Side-chain requirements for a nanobody against an actinomycete protein

The surface covered by this nanobody combines an aromatic patch, a loop rich in proline and glycine, and a positively charged edge. It belongs to a pyridoxamine 5'-phosphate oxidase N-terminal domain-containing protein from Actinomycetes. All structures and outcomes described here are computed predictions, and none has been tested by experiment.

Target sequence: MARLTDEVRRLFDDKNFAVLSTVEPDGAPHSTVVWVKRDEDDLLFALPRSRRKTANLYRDPRVSVAIFDPAGPYESVQVQGVAALQDDPDGTLIDELSHEYTGGPYPGFAGPNPEWVIARVTVEKVFSPWPA

Starting nanobody sequence: QVQLQESGGGLVQAGGSLKLSCTASGLTLRTVDTGWFRQIARKKREFVASIGGDDGGPNYLDSVKGRFIISRDDAKNTLYLQMNSLKPEDTAVYYCAALAIRISGGNNTSELYWGQGTQVTVSS

Folding the sequences together gives this model.
Amino acid sequence: MARLTDEVRRLFDDKNFAVLSTVEPDGAPHSTVVWVKRDEDDLLFALPRSRRKTANLYRDPRVSVAIFDPAGPYESVQVQGVAALQDDPDGTLIDELSHEYTGGPYPGFAGPNPEWVIARVTVEKVFSPWPA
Amino acid sequence: QVQLQESGGGLVQAGGSLKLSCTASGLTLRTVDTGWFRQIARKKREFVASIGGDDGGPNYLDSVKGRFIISRDDAKNTLYLQMNSLKPEDTAVYYCAALAIRISGGNNTSELYWGQGTQVTVSS
Repeated sequence: MARLTDEVRRLFDDKNFAVLSTVEPDGAPHSTVVWVKRDEDDLLFALPRSRRKTANLYRDPRVSVAIFDPAGPYESVQVQGVAALQDDPDGTLIDELSHEYTGGPYPGFAGPNPEWVIARVTVEKVFSPWPA
Repeated sequence: QVQLQESGGGLVQAGGSLKLSCTASGLTLRTVDTGWFRQIARKKREFVASIGGDDGGPNYLDSVKGRFIISRDDAKNTLYLQMNSLKPEDTAVYYCAALAIRISGGNNTSELYWGQGTQVTVSS
């Protein structure tokens, strides 16, 4: 379990887009651009149950997350960790993230019953450009 | 500047068909989540159908499954909704929507864009 420094926390707090990478059945990486919330030293993602990344995480919880500030893109951060999945039937996390990133409620692109899941990533390694 | 422009609405008899189009400028529909929503008079705007970028969709409102087909023509940057077996309860203003990333001045935001809407009226 790794502790996030203030500079790393800022990247995850500032409404930057994260790249979430999961492991396909054949071991290949699968990467998508997602919204992220930080909860202390954990990272939270709102995923519809039917998405490939969600299925990947049920099979293999290993993740890599990359993030950067587009105003300073050469200072990027990668974290590695493991995801624990929890049902969020009321969609509380996606609603919070939508308000943060778009200024309003999630418009429903995942359909009427997406079966929201929270992926809570426990961070194990941090790779950052800043000295420790 | 992002614009979404719907067309193809109109008046149709119950059991009939219409095809809605939504042409986008200022963003590429293939790379984002897009969909159709509708507003029935005196109700909140409701989801109808969506199609996403990577591995996303299509998704449908249960009451339109098997009757409506969402599709996208990437070369024309146009989203479609084929509406078959129309019922009076499908009467609504139909809106095209996209959730896009805007990068401006070193910032990035997710922004929700709506078209102006196109009226579909299904008479019994």

Residues are numbered sequentially along each chain, without an antibody numbering scheme. In the starting design, binder D33, F37, F47, S50, A97, L99 and L112 gather around F109 of the target loop. The binder's third complementarity-determining region (CDR3) also covers the target's aromatic patch of F17, W35 and Y101, while D55 in CDR2 meets target R52 at the charged edge. Each round modifies the best design so far and is compared with it.

Round 1. Modelling N108→D in CDR3 suggests poorer binding to the target. The asparagine rests against target F17 and P70, whereas the variant cannot be placed reliably. Aspartate is nearly the same size, so the likely difficulty is a negative charge beside these nonpolar rings. The substitution is dropped.

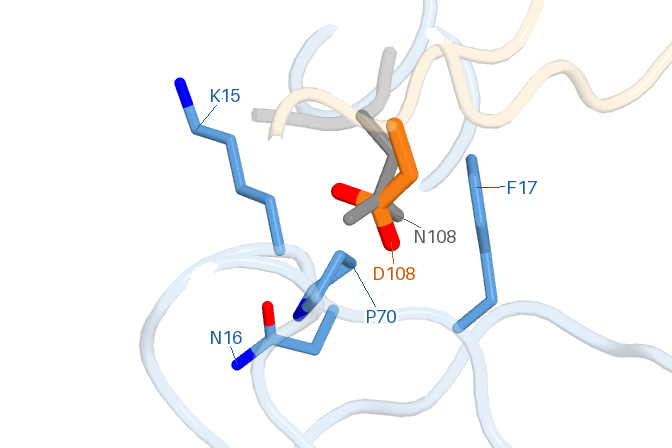
Binder N108→D near target K15, N16, F17 and P70, with the old side chain in gray, the new one in orange and target residues in blue. In every panel, a dashed line is a polar contact in that particular model; only those that persist from model to model count as bonds in the text.

Round 2. For the variant with L99→F and L112→P in CDR3, predicted binding is about the same. Binder F99 keeps the leucine's contacts with target W35 and F109 and adds T102 and P107, while binder P112 still meets target P107 and F109. Lost packing at binder S50 and a lost backbone hydrogen bond at binder S110 may offset the additions. Neither substitution is kept.

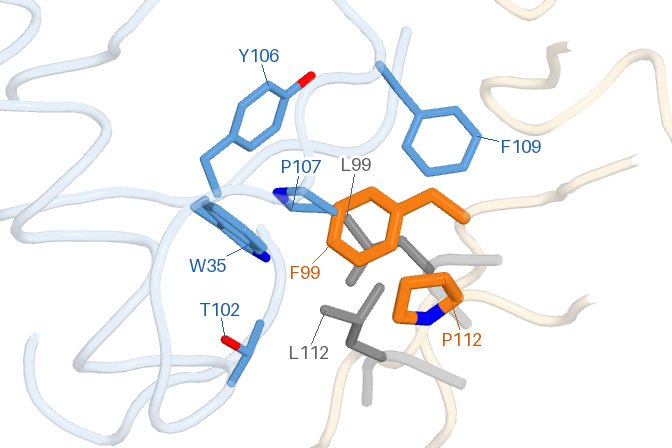
Binder L99→F and L112→P with target W35, T102, P107 and F109.

Round 3. Here the binder carries S110→W in CDR3 and is predicted to underperform the best design so far. The serine fits against target W35 and Y101 and hydrogen-bonds to W35. No dependable binding arrangement emerges with tryptophan, whose large ring plausibly lacks room there. Serine stays.

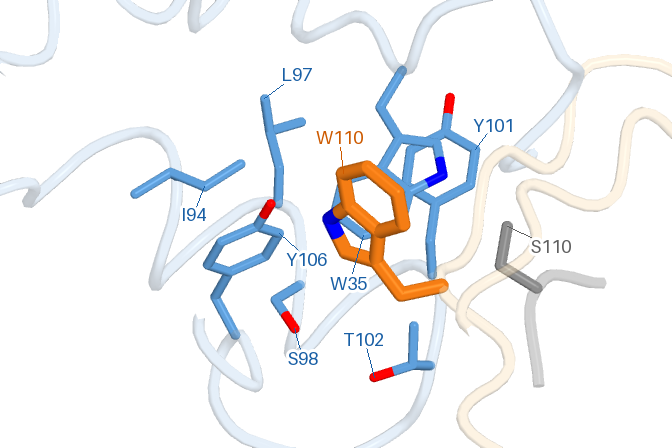
Binder S110→W, laid onto the earlier design's pose, among target W35, S98, Y101 and T102.

Round 4. The variant with D33→F in CDR1 and L99→T and I101→Q in CDR3 is expected to bind far less strongly. Between them, the original residues touch target F109, W35 and F17, but the variant's placement is uncertain. Putting polar side chains against these rings may be costly, although that effect cannot be separated from the added bulk at binder position 33. All are discarded.

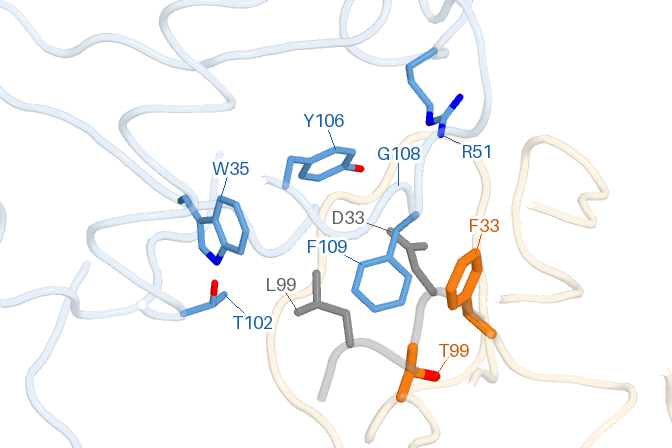
Binder D33→F and L99→T with target W35, R51, Y106 and F109.

Round 5. With D55→N in CDR2 and G106→H and T109→I in CDR3, the complex is predicted to weaken. Binder D55 originally hydrogen-bonds to the backbone of target R52, while the other two residues only graze the target. Removing an acid beside the positive edge is one possible cause, but the variant gives no trustworthy contacts to examine. It is set aside.

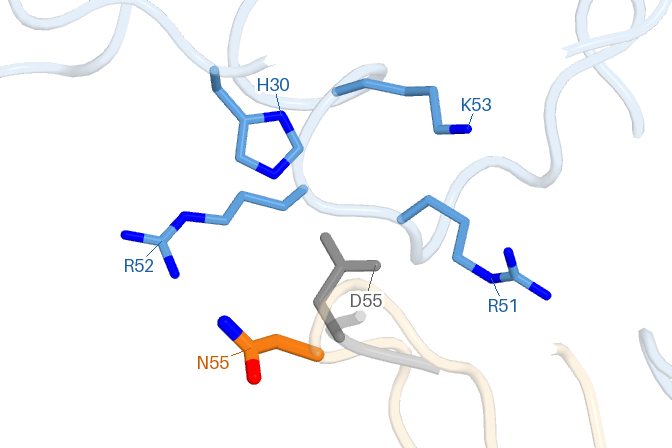
Binder D55→N beside target H30, R51, R52 and K53.

Round 6. Modelling D33→E, I101→V and G106→Y together suggests poorer binding. The substitutions lengthen the acid next to target F109, shorten the side chain on target F17 and add a ring near target P70. The variant has no well-defined position on the target, and this round alone cannot assign the loss. The starting design stands.

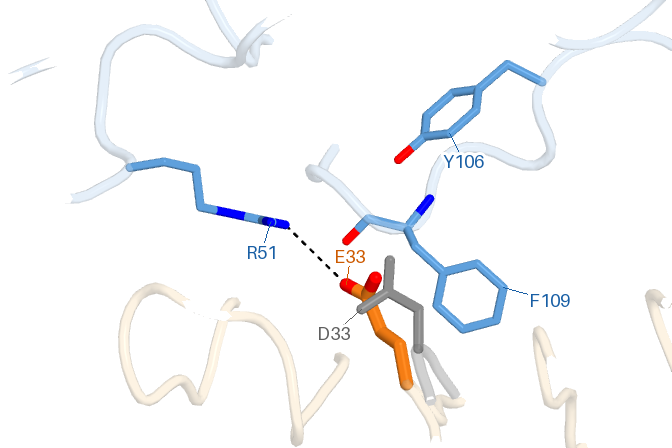
Binder D33→E with target R51, Y106 and F109.

Round 7. For the variant with S50→F and G56→D in CDR2 and A98→P in CDR3, predicted binding is far worse. Binder S50 hydrogen-bonds to the backbone of target F109, while binder G56 and A98 make only marginal contacts. The new arrangement is unresolved, but phenylalanine lacks the serine hydroxyl and may crowd the target loop, and proline could distort the base of CDR3. None is retained.

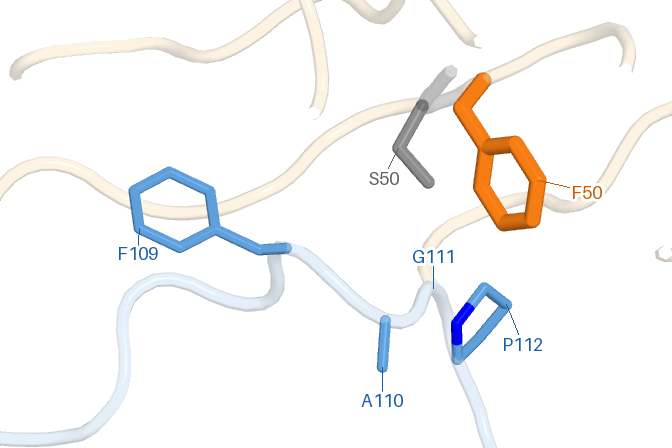
Binder S50→F beside target F109, A110, G111 and P112.

Round 8. Carrying D54→Y and N59→V in CDR2 and N107→T in CDR3, the binder roughly matches the best design so far in predicted binding. Binder position 54 loses its faint contact around target H30, position 59 loosens against target A110 and G111, and position 107 begins to brush target P70. These peripheral exchanges appear to matter little in sum and are not adopted.

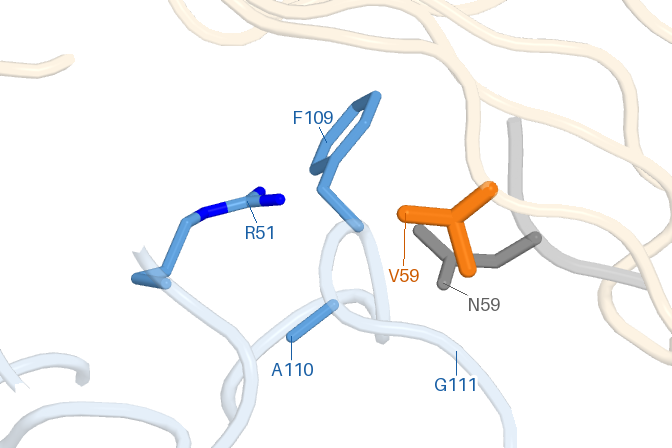
Binder N59→V with target R51, F109, A110 and G111.

Round 9. The G106→Y variant is expected to bind about as strongly. The glycine only skims target D69, P70 and A71, and the tyrosine finds no lasting partner, so it is not kept. This suggests that the loss in round 6 involves binder D33→E, I101→V or the combination.

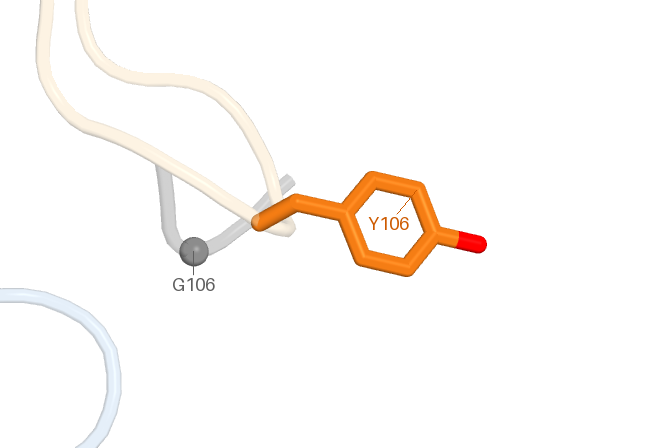
Binder G106→Y, with the old binder laid onto the new pose and no target residue close enough to draw.

Round 10. Owing to I101→M and E111→K in CDR3, the modelled complex strengthens. Where isoleucine meets only target F17, the longer, flexible methionine also reaches V33 and W35. Binder I103 and N108 gain contacts with target F68 and N16, respectively, although binder S110 loses its backbone hydrogen bond. Binder position 111 has no stable contact before or after, making methionine the likelier contributor, but neither substitution is tried alone. Both are carried forward.

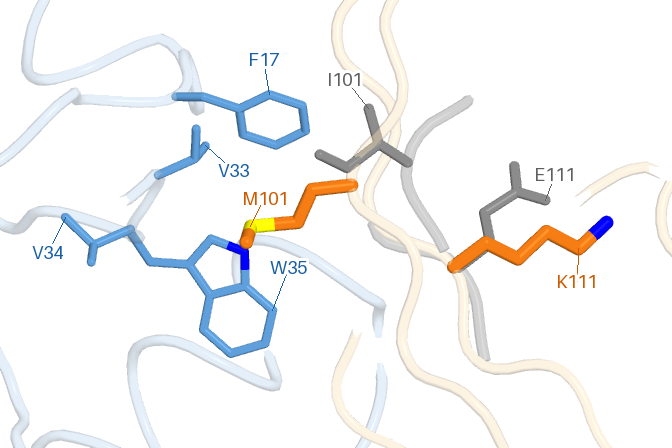
Binder I101→M and E111→K with target F17, V33, V34 and W35.

Round 11. Modelling N108→S, T109→I and S110→A suggests essentially unchanged binding. Binder S108 keeps target F17 but loses N16 and P70, and binder I109 remains marginal. Binder A110 gives up the hydrogen bond to target W35 yet nestles against F17, W35 and Y101, which suggests that small size matters more here than the hydroxyl. The round 10 design remains in place.

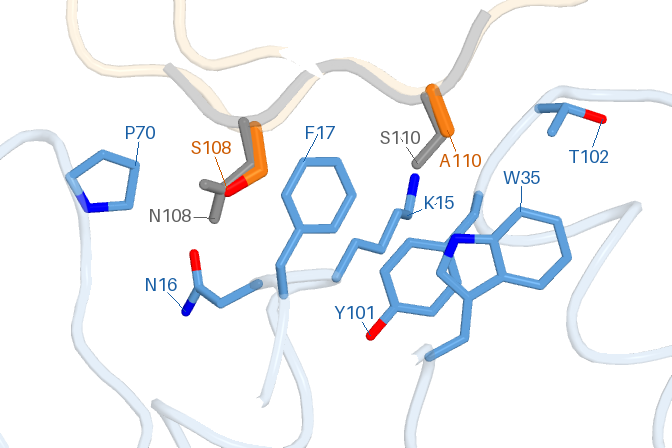
Binder S110→A and N108→S with target N16, F17, W35, P70 and Y101.

Round 12. For the variant with G52→D and D55→E in CDR2 and N108→P in CDR3, predicted binding is better. Binder D52 forms a salt bridge with target R51 where glycine had no regular contact, and binder E55 preserves the salt bridge that D55 by now makes with target R52. Binder P108 lies against target F17 and P70, a suitably nonpolar setting, but loses N16. Binder D33 and D54 also gain hydrogen bonds to target Y106 and H30, respectively. The new charge pair is a plausible explanation, though it is not isolated. All three substitutions are kept.

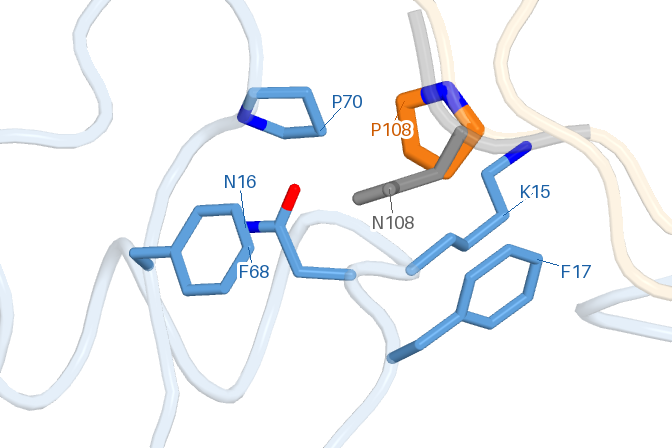
Binder N108→P with target N16, F17, F68 and P70.

Round 13. Here the binder carries G35→A in CDR1 and S110→R, and is predicted to fall far short of the best design so far. Binder G35 lies just within reach of target F109, and binder S110 sits against target W35 and Y101. The variant finds no convincing fit. Arginine may be too large, as tryptophan seems to be, though the added methyl at binder position 35 could also interfere. Both are dropped.

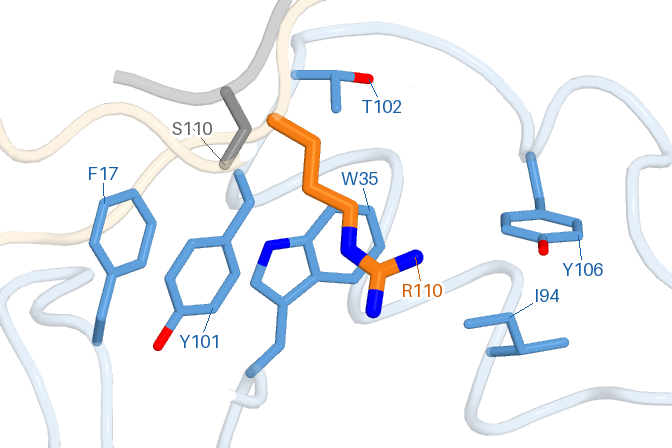
Binder S110→R, laid onto the earlier design's pose, among target F17, W35, Y101 and T102.

Round 14. The variant with D52→Y, G106→S and P108→I is expected to bind much less strongly. Binder Y52 touches target P48 and R51 but cannot form the salt bridge, and the hydrogen bonds gained by binder D33 and D54 disappear. Binder I108 keeps target F17 but loses P70, while binder S106 has no persistent partner. The lost charge pair may well contribute, alongside the reduced packing. The variant is discarded.

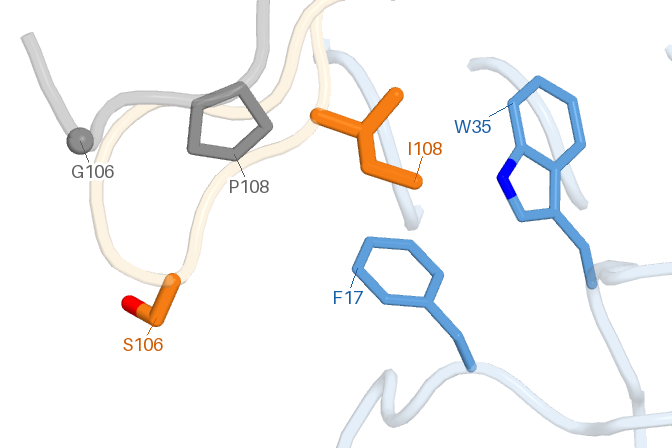
Binder P108→I and G106→S near target F17 and W35, with the old binder laid onto the new pose.

Round 15. Owing to S110→D, the modelled complex weakens greatly. The aspartate still hydrogen-bonds to target W35, touches F17 and makes a backbone hydrogen bond with Y101, so local contacts alone do not explain the loss. Burying a charge among aromatic rings is probably expensive, and farther away binder D33 and D54 lose their hydrogen bonds to target Y106 and H30. Serine is retained.

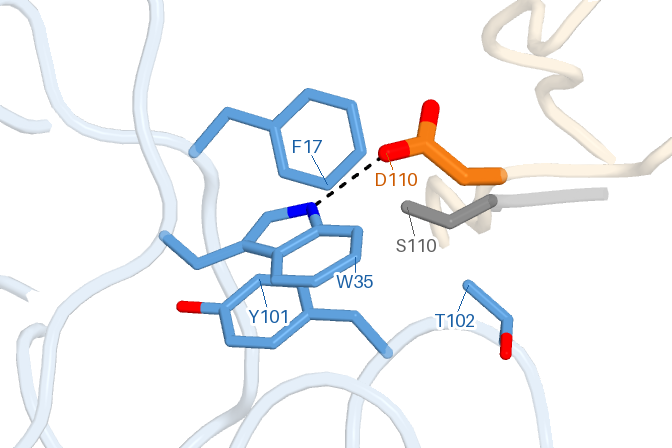
Binder S110→D among target F17, W35, Y101 and T102.

Round 16. Modelling D33→N with L112→F suggests little change in binding. Binder F112 adds target T102 and Y106 to the leucine's contacts with P107 and F109. Binder N33, however, loses the aspartate's salt bridge to target R51 and hydrogen bond to Y106, and scarcely reaches F109. A gain and a loss may be cancelling. The round 12 design stands.

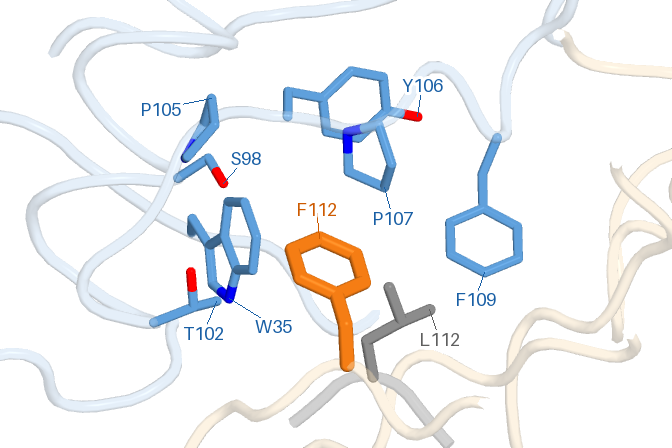
Binder L112→F with target T102, Y106, P107 and F109.

Round 17. For the variant with D54→E and P58→I in CDR2 and T109→I in CDR3, predicted binding is better. Binder D54 has a salt bridge to target K53 and hydrogen bonds to H30 and the backbone of R52 and K53. The longer glutamate gives up those hydrogen bonds but pairs with both target R51 and K53 and rests on T32, while binder E55 loses its salt bridge to target R52. Binder I58 makes no sustained contact and I109 only a slight one, so the glutamate's reach is the most evident explanation, though unproven. All three are carried forward.

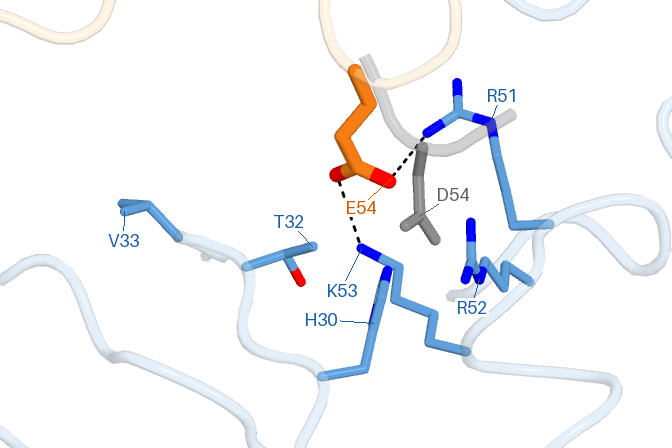
Binder D54→E with target H30, T32, R51, R52 and K53.

Round 18. Carrying L112→F alone, the binder is predicted to outperform the best design so far. The larger aromatic side chain again extends from target P107 and F109 to T102 and Y106, this time with binder D33 intact. Its benefit in isolation supports the idea that D33→N masks a gain in round 16, although the two backgrounds differ. The substitution is kept.

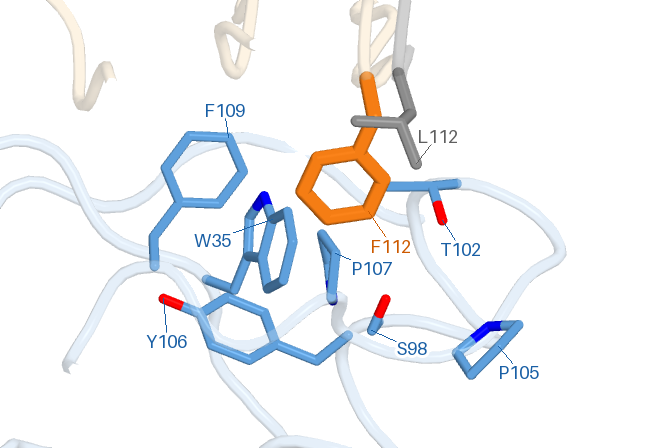
Binder L112→F among target W35, T102, Y106, P107 and F109.

The round 18 design is the best overall and is predicted to bind far better than the starting nanobody. It carries G52→D, D54→E, D55→E, P58→I, I101→M, N108→P, T109→I, E111→K and L112→F.

Final nanobody sequence: QVQLQESGGGLVQAGGSLKLSCTASGLTLRTVDTGWFRQIARKKREFVASIDGEEGGINYLDSVKGRFIISRDDAKNTLYLQMNSLKPEDTAVYYCAALAMRISGGNPISKFYWGQGTQVTVSS

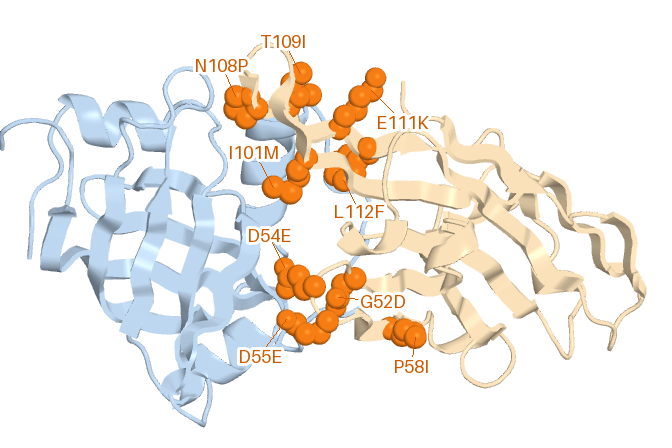
The whole final complex, with the target in pale blue, the binder in pale orange and side chains that differ from the start as orange spheres.

The predictions favor a binder that encloses target F109 and its loop in largely nonpolar side chains. Binder framework residues F37, F47 and W114 join A97 and a phenylalanine at position 112 in this role, while binder S50 hydrogen-bonds to the loop's backbone. Along the target's positive edge, from R51 to K53, they favor acids at binder positions 33, 52, 54 and 55, with D33, D52 and E54 all pairing with target R51. The evidence for each acid comes from combined substitutions.

Over the aromatic patch, the favored designs have a flexible hydrophobic side chain such as methionine at binder position 101, a compact uncharged residue such as proline at 108, and a small neutral one at 110, where serine serves and alanine appears tolerated. Binder positions 58, 106, 109 and 111 offer little direct contact. The predictions argue against bulk or charge at binder position 110 and an acid at 108 and, less directly, against polar replacements at 99 and 101, a large ring at 50, or removal of the acids facing the positive edge.